# Fitting a minibinder to a helical face and a strand edge

A site that mixes greasy side chains, charged groups and an exposed strand edge asks a binder to bury nonpolar surface while finding partners for polar atoms. Here that site belongs to a protein of the polyketide cyclase / dehydrase and lipid transport family.

Target sequence: MVRITNTIDIEAPAERVYSVLRALDAYPSWLKHSTVYRGTSAPVAQSGPSPRYEDSTMVGRMRGEIVEDVPARALQFHQRTASGSLDAGIRYELGAAGAGTRLTRTGELTTHGILRLAQPMLVRMAAAESKRMMTSLKAHLESGG

Starting minibinder, 63 residues: NDLSLLAAFLAAVRLVLRYAKKRGLSKKEVRRMVEALVELFKYIKEVEREDDDDFEYEIEEDR

Backbone model:
Amino acid sequence: MVRITNTIDIEAPAERVYSVLRALDAYPSWLKHSTVYRGTSAPVAQSGPSPRYEDSTMVGRMRGEIVEDVPARALQFHQRTASGSLDAGIRYELGAAGAGTRLTRTGELTTHGILRLAQPMLVRMAAAESKRMMTSLKAHLESGG
Amino acid sequence: NDLSLLAAFLAAVRLVLRYAKKRGLSKKEVRRMVEALVELFKYIKEVEREDDDDFEYEIEEDR
Repeated sequence: MVRITNTIDIEAPAERVYSVLRALDAYPSWLKHSTVYRGTSAPVAQSGPSPRYEDSTMVGRMRGEIVEDVPARALQFHQRTASGSLDAGIRYELGAAGAGTRLTRTGELTTHGILRLAQPMLVRMAAAESKRMMTSLKAHLESGG
Repeated sequence: NDLSLLAAFLAAVRLVLRYAKKRGLSKKEVRRMVEALVELFKYIKEVEREDDDDFEYEIEEDR
């Protein structure tokens, strides 16, 4: 298991940051595709205790769910490839940064099978994607999103 | 830090080649895997080169 922790300050209220992260069906409106990330899909309306989604990625389709949801404070996802080659826990913590939000993203990655051979590159891949995602989120929120 | 990324890339390529030989993968399969690593290497380099305020990360491996 590899843990990657990233922190960024966003000039927006925690409620707004949380709302964007929680809107599983709206990611396509602000998070562009990359070499690694190919999109997120989720039903527009979901009921039940564990909202679900699917990420399309370079390492395969990953089915995910929300496993912790504390509005404006914490949001945690867990996702895995169908093959079981990659298991990822992603947790967001939202704290104060003046009038804005200090967002901490913690990713916990576990690789199996063939992807274990590429783990050093996968760690760098995950770190780069976290940076791109968090930077895009900041730009979106600070532009009035 | 281009040198550490290049080292990680070369290590990944070496491991892919060892795996491919052990599993008897076709030349086409090996080429596709290496090409994916090259594209990933280019992508990481591009993203890491960009300056960002207050962006820091920590990487920790579990034993």

The binder meets the target with two helices, a loop and a strand. All structures here, and every gain, loss or tie, are computed estimates rather than measurements. Each trial mutates the template, meaning the best binder so far.

## Trial 1

Q: In the binder's strand, Glu56 pairs its backbone with target Thr7, and Ile59 rests against target Ile4 and Val123. Does E56L/I59E hurt or help binding?

A: Neither, by prediction, so the template stays. Leu56 keeps the backbone hydrogen bond, Glu59 meets target Val2, and binder Tyr57 picks up target Ile4. Backbone pairing may explain the tolerance.

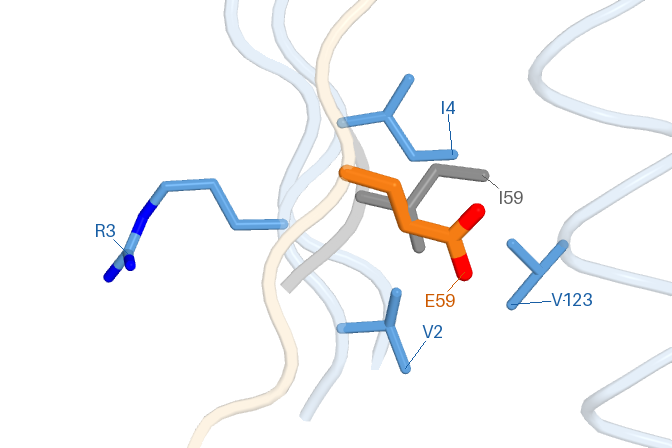
I59E, with the old side chain gray, the new one orange, and target Val2, Ile4 and Val123 blue. Each close-up shows one of several predicted models, with close polar atoms joined by dashes; the text counts only contacts that most of the models share.

## Trial 2

Q: In the binder's helices, Leu5 touches target Arg124, Ala12 touches target Met121, and Glu48 forms a salt bridge with that arginine. Does L5Y/A12N/E48L make a better binder?

A: No, a worse one is predicted, with no reliable placement on the target. Losing the salt bridge or crowding the first helix could be responsible.

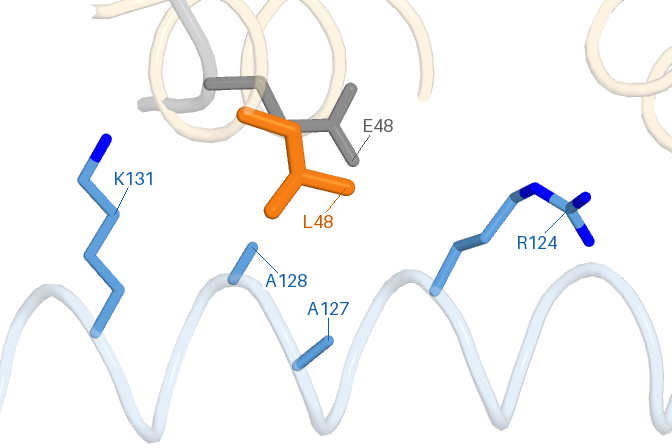
E48L beside target Arg124, Ala128 and Lys131.

## Trial 3

Q: Ile44, in the binder's second helix, lies against target Met121, Arg124 and Met125, while its strand residue Glu58 pairs with target Thr5. What does I44V/E58D do to the interaction?

A: It loosens the predicted interaction. Both side chains become shorter, but the complex is too uncertain to reveal which change matters.

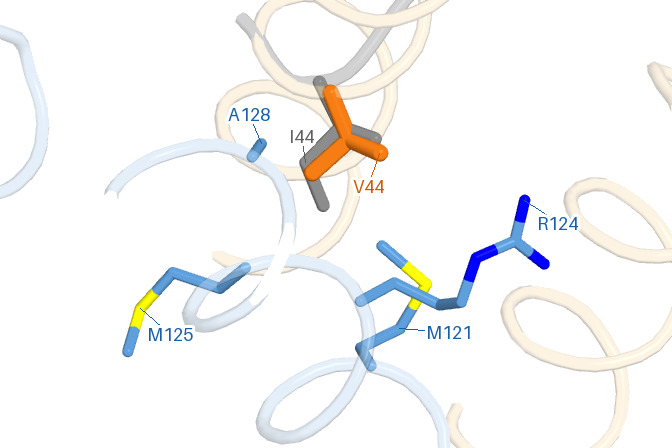
I44V among target Met121, Arg124 and Met125.

## Trial 4

Q: The binder's terminal Asn1 grazes target Arg124, and its second-helix Leu37 grazes target Met121. Does N1A/L37I hold the target more firmly than the template does?

A: No, less firmly in the model, which finds no dependable arrangement. Such faint original contacts do not explain the loss.

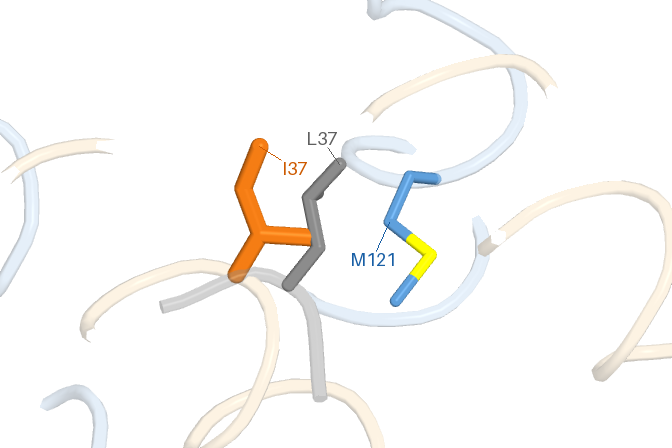
L37I near target Met121.

## Trial 5

Q: Binder Leu5 touches target Arg124, and Phe55 in the binder's loop nestles among target Asn6, Ser130, Lys131 and Met134. Binder Glu60 holds target Arg3 by backbone pairing and a salt bridge. Does L5A/F55R/E60L hurt or help?

A: It hurts predicted binding and leaves the binder's position unclear. Placing arginine near a target lysine, removing a salt bridge and trimming leucine are all plausible costs.

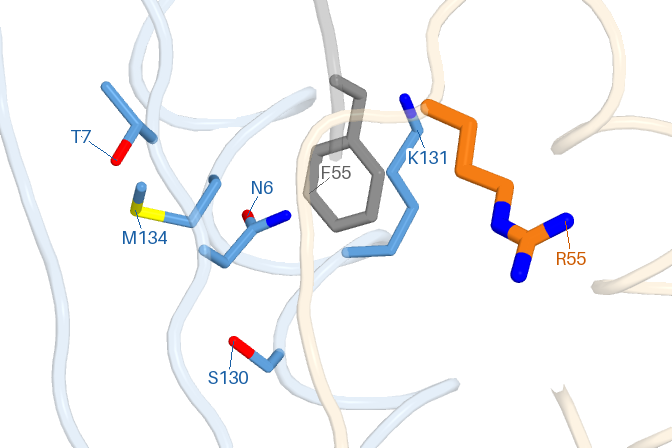
F55R beside target Asn6, Lys131 and Met134.

## Trial 6

Q: Glu29, in the binder's second helix, has no lasting target contact, while its strand residue Tyr57 leans on target Asn6. Does E29M/Y57T make a better binder?

A: Yes, by prediction, and it becomes the template. Thr57 and the backbone of binder Glu56 now hydrogen-bond to target Asn6, and binder Phe55 reaches target Ile8. Met29 still lacks a steady partner, so a small hydroxyl side chain suiting asparagine is the likelier explanation, though it is not tested alone.

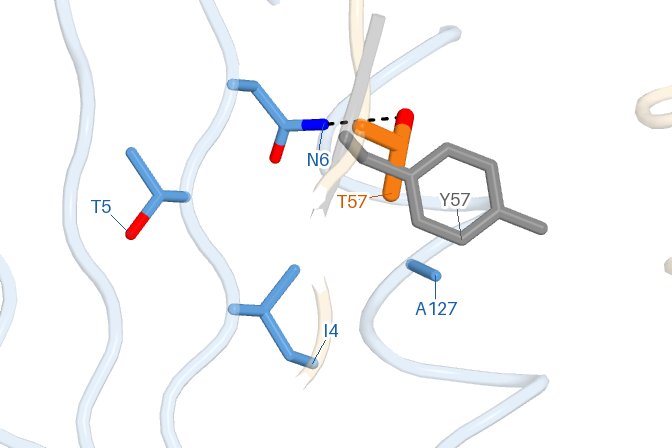
Y57T beside target Ile4, Thr5 and Asn6.

## Trial 7

Q: In the binder's first helix, Leu5 now contacts target Met121 and Arg124, and Ala12 brushes that methionine. What does L5A/A12S do to the interaction?

A: It loosens the modelled interaction. Ala5 hardly reaches its partners, while Ser12 touches target Met121 and hydrogen-bonds to its backbone. Binder Met33 and Leu37 gain contact with target Ile114 and Met121, respectively. The lost leucine packing may outweigh these additions.

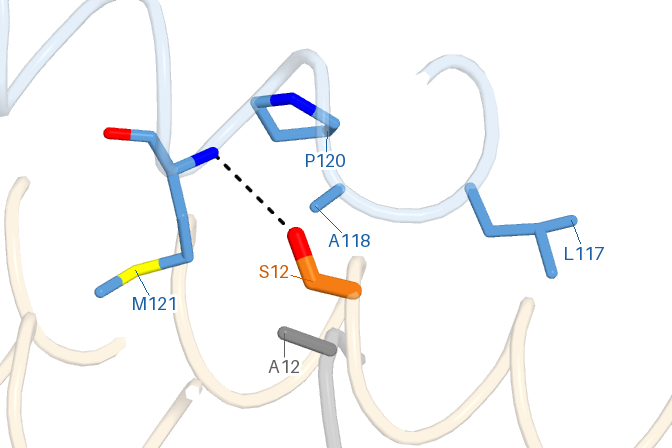
A12S near target Ala118, Pro120 and Met121.

## Trial 8

Q: The binder's first-helix Leu15 rests on target Leu117, and its loop residue Asp54 skims target Thr7, Ile8, Asp9 and Lys138. Is the target held more firmly with L15E/D54L?

A: No, about as firmly in the prediction, and the template stays. Glu15 still meets target Leu117, perhaps through its methylene groups. Leu54 only skims target Thr7 and Ile8, while binder Thr57 adds packing against target Asn6.

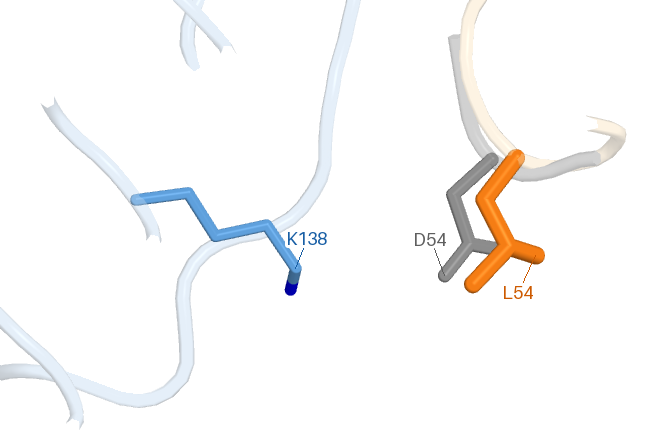
D54L near target Lys138.

## Trial 9

Q: Binder Asn1 lightly touches target Arg124, and binder Leu15 contacts target Leu117. Does N1D/L15A hurt or help?

A: It helps predicted binding, and both mutations carry forward. Asp1 gains a backbone hydrogen bond to target Arg124, and Ala15 retains the leucine contact. A negative charge near arginine may contribute, but the mutations' effects cannot be separated.

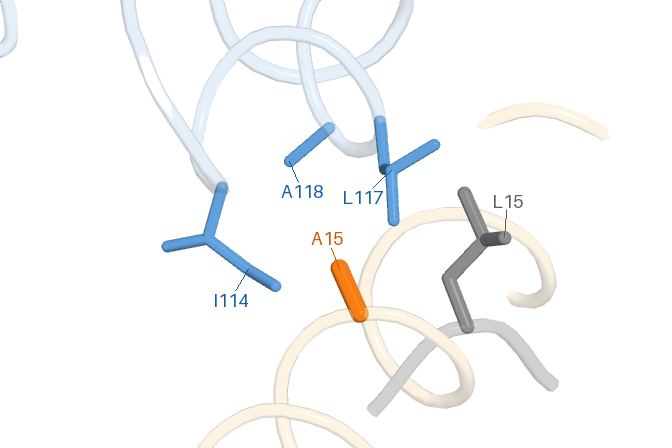
L15A beside target Ile114, Leu117 and Ala118.

## Trial 10

Q: Binder Leu5 lies along target Arg124, and Glu39 in the binder's second helix grazes target Thr35. Does L5A/E39R make a better binder?

A: No, a worse one is computed. Ala5 nearly loses the contact, and Arg39 remains marginal. Alanine is probably too short to cover the target arginine's hydrocarbon stem, although the charge reversal may also matter.

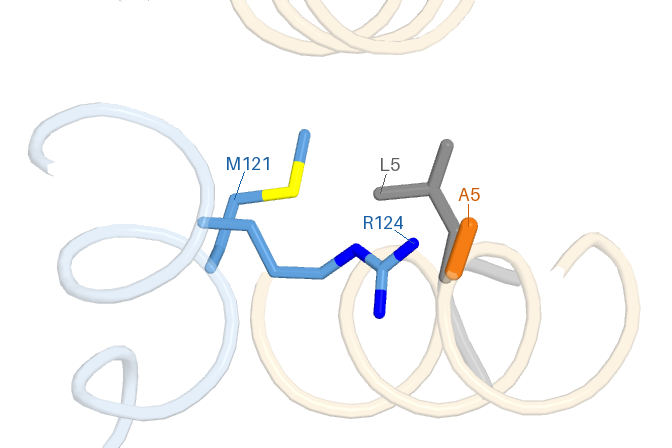
L5A beside target Met121 and Arg124.

## Trial 11

Q: In the binder's first helix, Ser4 hydrogen-bonds to target Arg124 and Ala12 sits against target Met121. What does S4A/A12S do to the interaction?

A: It is predicted to loosen it. Ala4 loses the hydrogen bond, and Ser12 contacts target Ala118 and Met121. Removing a hydroxyl from a polar partner and adding one among nonpolar neighbours could each be costly.

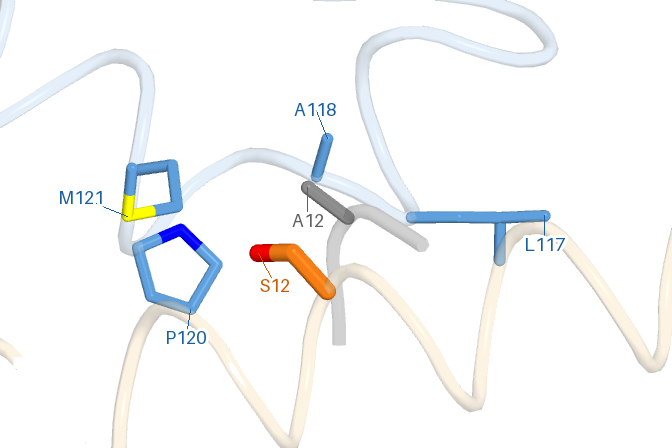
A12S beside target Leu117, Ala118 and Met121.

## Trial 12

Q: Binder Leu5 covers target Arg124, and binder Glu60 has a salt bridge and backbone bond with target Arg3. Does L5D/E60Q leave the target more firmly bound?

A: No, less firmly, the model suggests. Asp5 gains a salt bridge to target Arg124, while Gln60 keeps only the backbone bond. The new ion pair apparently cannot repay the lost packing and the old bridge together.

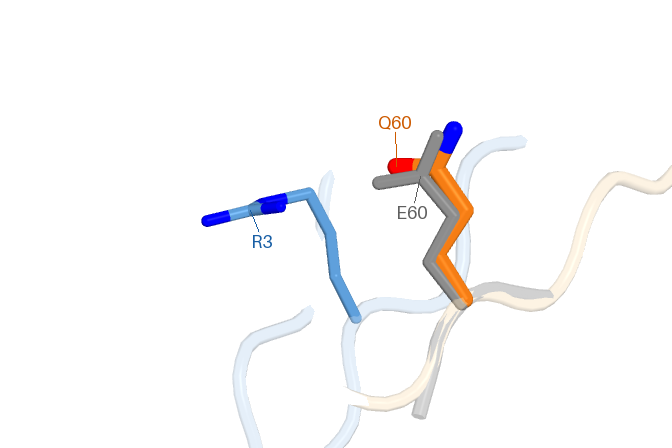
E60Q opposite target Arg3.

## Trial 13

Q: Binder Ser4 hydrogen-bonds to target Arg124. In the binder's second helix, Ala36 and Glu39 just reach target Met58 and Thr35, respectively. Does S4A/A36M/E39R hurt or help?

A: It hurts computed binding. Met36 settles against target Met58, but Ala4 loses the hydrogen bond and Arg39 stays peripheral. S4A and E39R both appear in earlier losses, so either could mask a benefit from methionine.

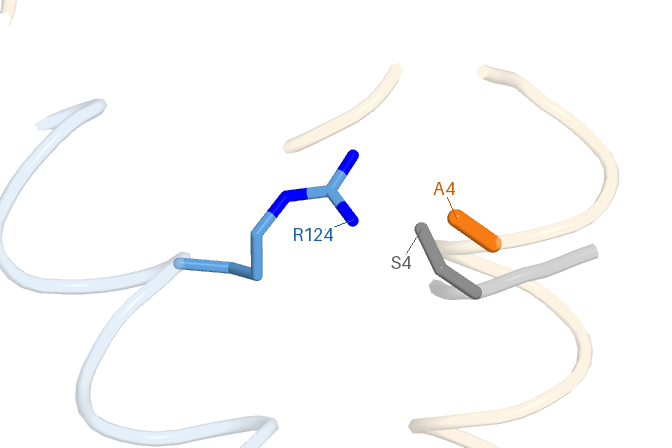
S4A beside target Arg124.

## Trial 14

Q: Leu40, in the binder's second helix, sits among target Met58, Met121 and Met125. Binder Phe55 contacts target Asn6, Ile8, Lys131 and Met134. Does L40R/F55Q make a better binder?

A: No, a far worse one is predicted, without a trustworthy bound structure. Charged and polar groups probably pay heavily to shed water where hydrophobic side chains fit.

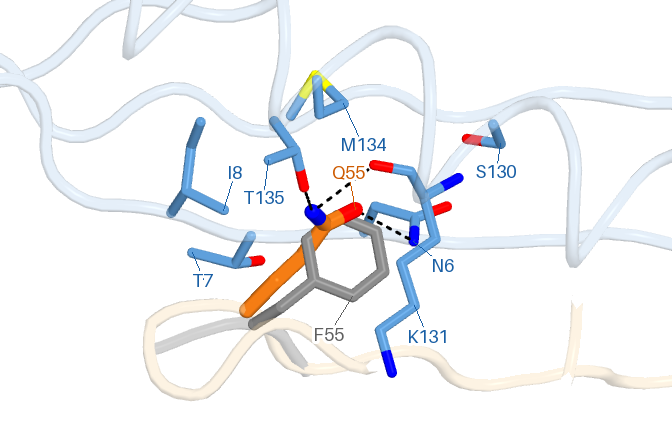
F55Q among target Asn6, Ile8, Lys131 and Met134.

## Trial 15

Q: Binder Ile44 touches target Met121, Arg124 and Met125, while binder Phe55 touches target Asn6, Ile8, Lys131 and Met134. What does I44V/F55I do to the interaction?

A: It tightens the predicted interaction, giving a new template. Ile55 keeps those partners and adds target Thr135, while Val44 gives up target Met125. Binder Ala15 gains target Ala118, and binder Asp54 gains target Lys138. Binder Phe9 loses its packing with target Met121, and binder Glu56 its bond to target Asn6.

A branched aliphatic residue may fit position 55 better than a ring. Valine is evidently acceptable at 44 here, casting some suspicion on E58D in trial 3.

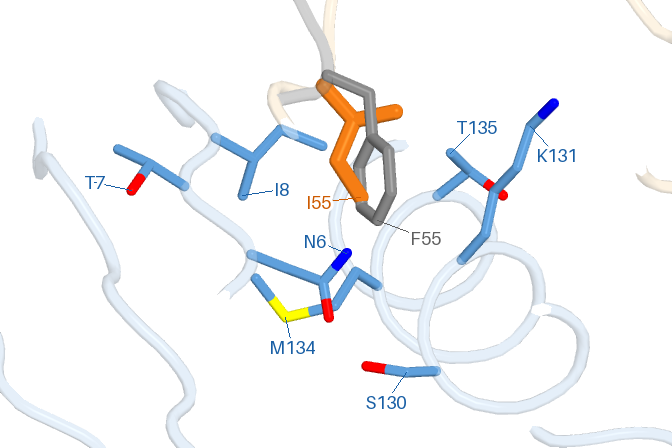
F55I among target Ile8, Lys131, Met134 and Thr135.

## Trial 16

Q: Binder Ala15 touches target Leu117 and Ala118, and Glu50 in the binder's loop makes a backbone hydrogen bond to target Lys131. Its strand residue Asp62 pairs with and rests against target Met1. Does A15Y/E50H/D62I hold the target more firmly?

A: Yes, more firmly by prediction, and all three join the template. Tyr15 spreads across target Ile114, Leu115, Leu117 and Ala118. His50 keeps the backbone bond, and Ile62 adds target Arg3 to the existing contacts. Greater nonpolar burial is a likely reason, though no mutation is isolated.

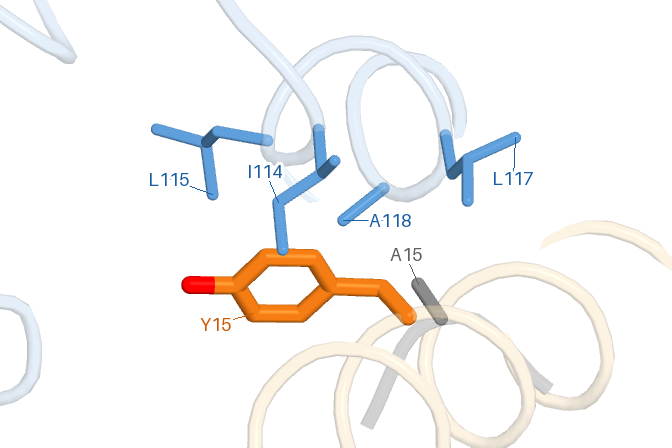
A15Y against target Ile114, Leu115, Leu117 and Ala118.

## Trial 17

Q: In the binder's helices, Phe9 only brushes target Met121, and Glu39 only brushes target Thr35. Does F9V/E39T hurt or help?

A: It hurts predicted binding badly, leaving the complex poorly defined. The contacts do not explain this. Both replacements are beta-branched and might destabilize the helices, and phenylalanine may support the binder's own core.

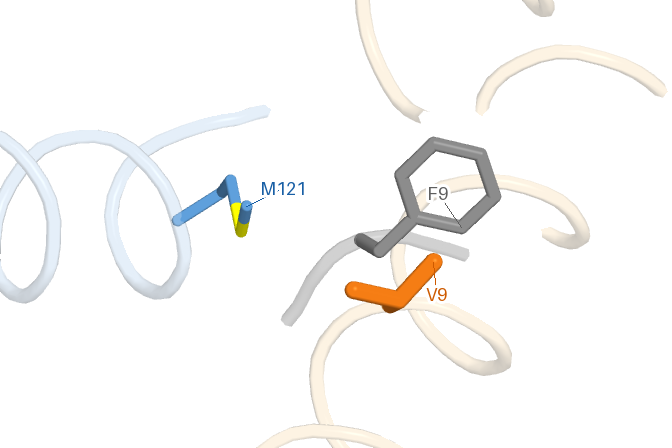
F9V near target Met121.

## Trial 18

Q: Binder Glu48 forms a salt bridge with target Arg124. Binder Ile62 pairs with target Met1 and lies against it and target Arg3. Does E48D/I62L make a better binder?

A: No, the prediction is worse. Both new residues preserve those contacts, but binder Asp1 loses its bond to target Arg124, and binder Val44 loses target Met121. The shorter acid may maintain its bridge at the expense of the surrounding geometry.

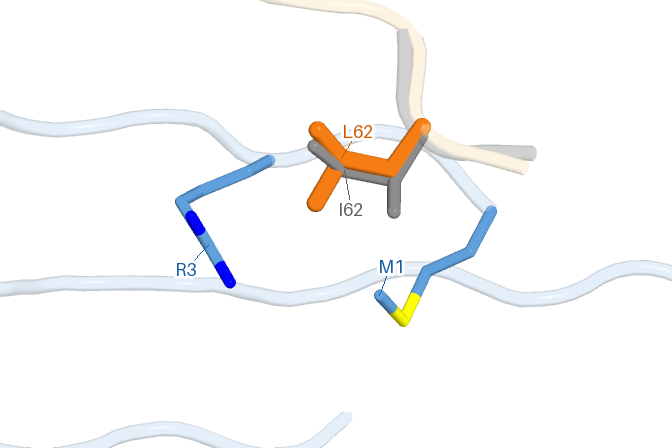
I62L beside target Met1 and Arg3.

## What this target wants

The best design is the template from trial 16. It carries N1D/L15Y/E29M/I44V/E50H/F55I/Y57T/D62I and is predicted to be far better than the start, with a confidently modelled interface.

Final sequence: DDLSLLAAFLAAVRYVLRYAKKRGLSKKMVRRMVEALVELFKYVKEVERHDDDDIETEIEEIR

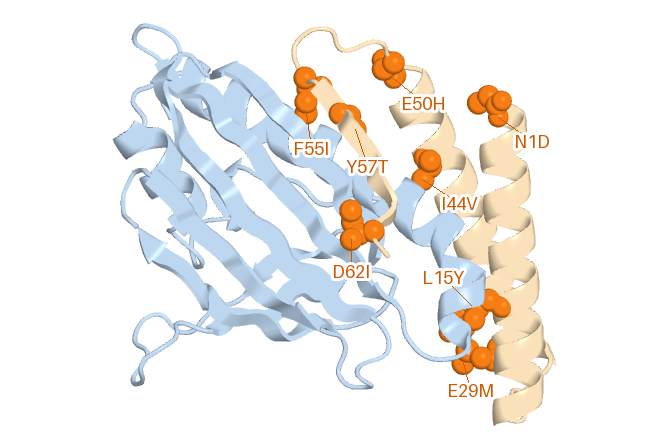
The final complex, with the target pale blue, the binder pale orange, and side chains that differ from the start as orange spheres.

Because mutations come in groups, preferences at single positions are inferences. On the target's helical face, the predictions favor hydrophobic cover: binder Leu40 and Val44 against the methionine patch, a small Ala12 beside it, and Tyr15, at an otherwise tolerant position, over target Ile114 to Ala118. Around target Arg124, they favor binder Asp1, a hydroxyl at Ser4, nonpolar bulk at Leu5 and the full reach of Glu48. Binder Tyr43 hydrogen-bonds to target Glu129 and Arg132 but is never varied.

Along the target's strand edge, the predictions favor backbone pairing through binder positions 56, 58, 60 and 62, with isoleucine at 55 and 62, a small hydrogen-bonding residue at 57, and an acid at 60 facing target Arg3. They disfavor designs with polar or charged residues at binder positions 12, 40 and 55, arginine at 39, or the F9V/E39T pair, and designs that strip side-chain contacts from target Arg124.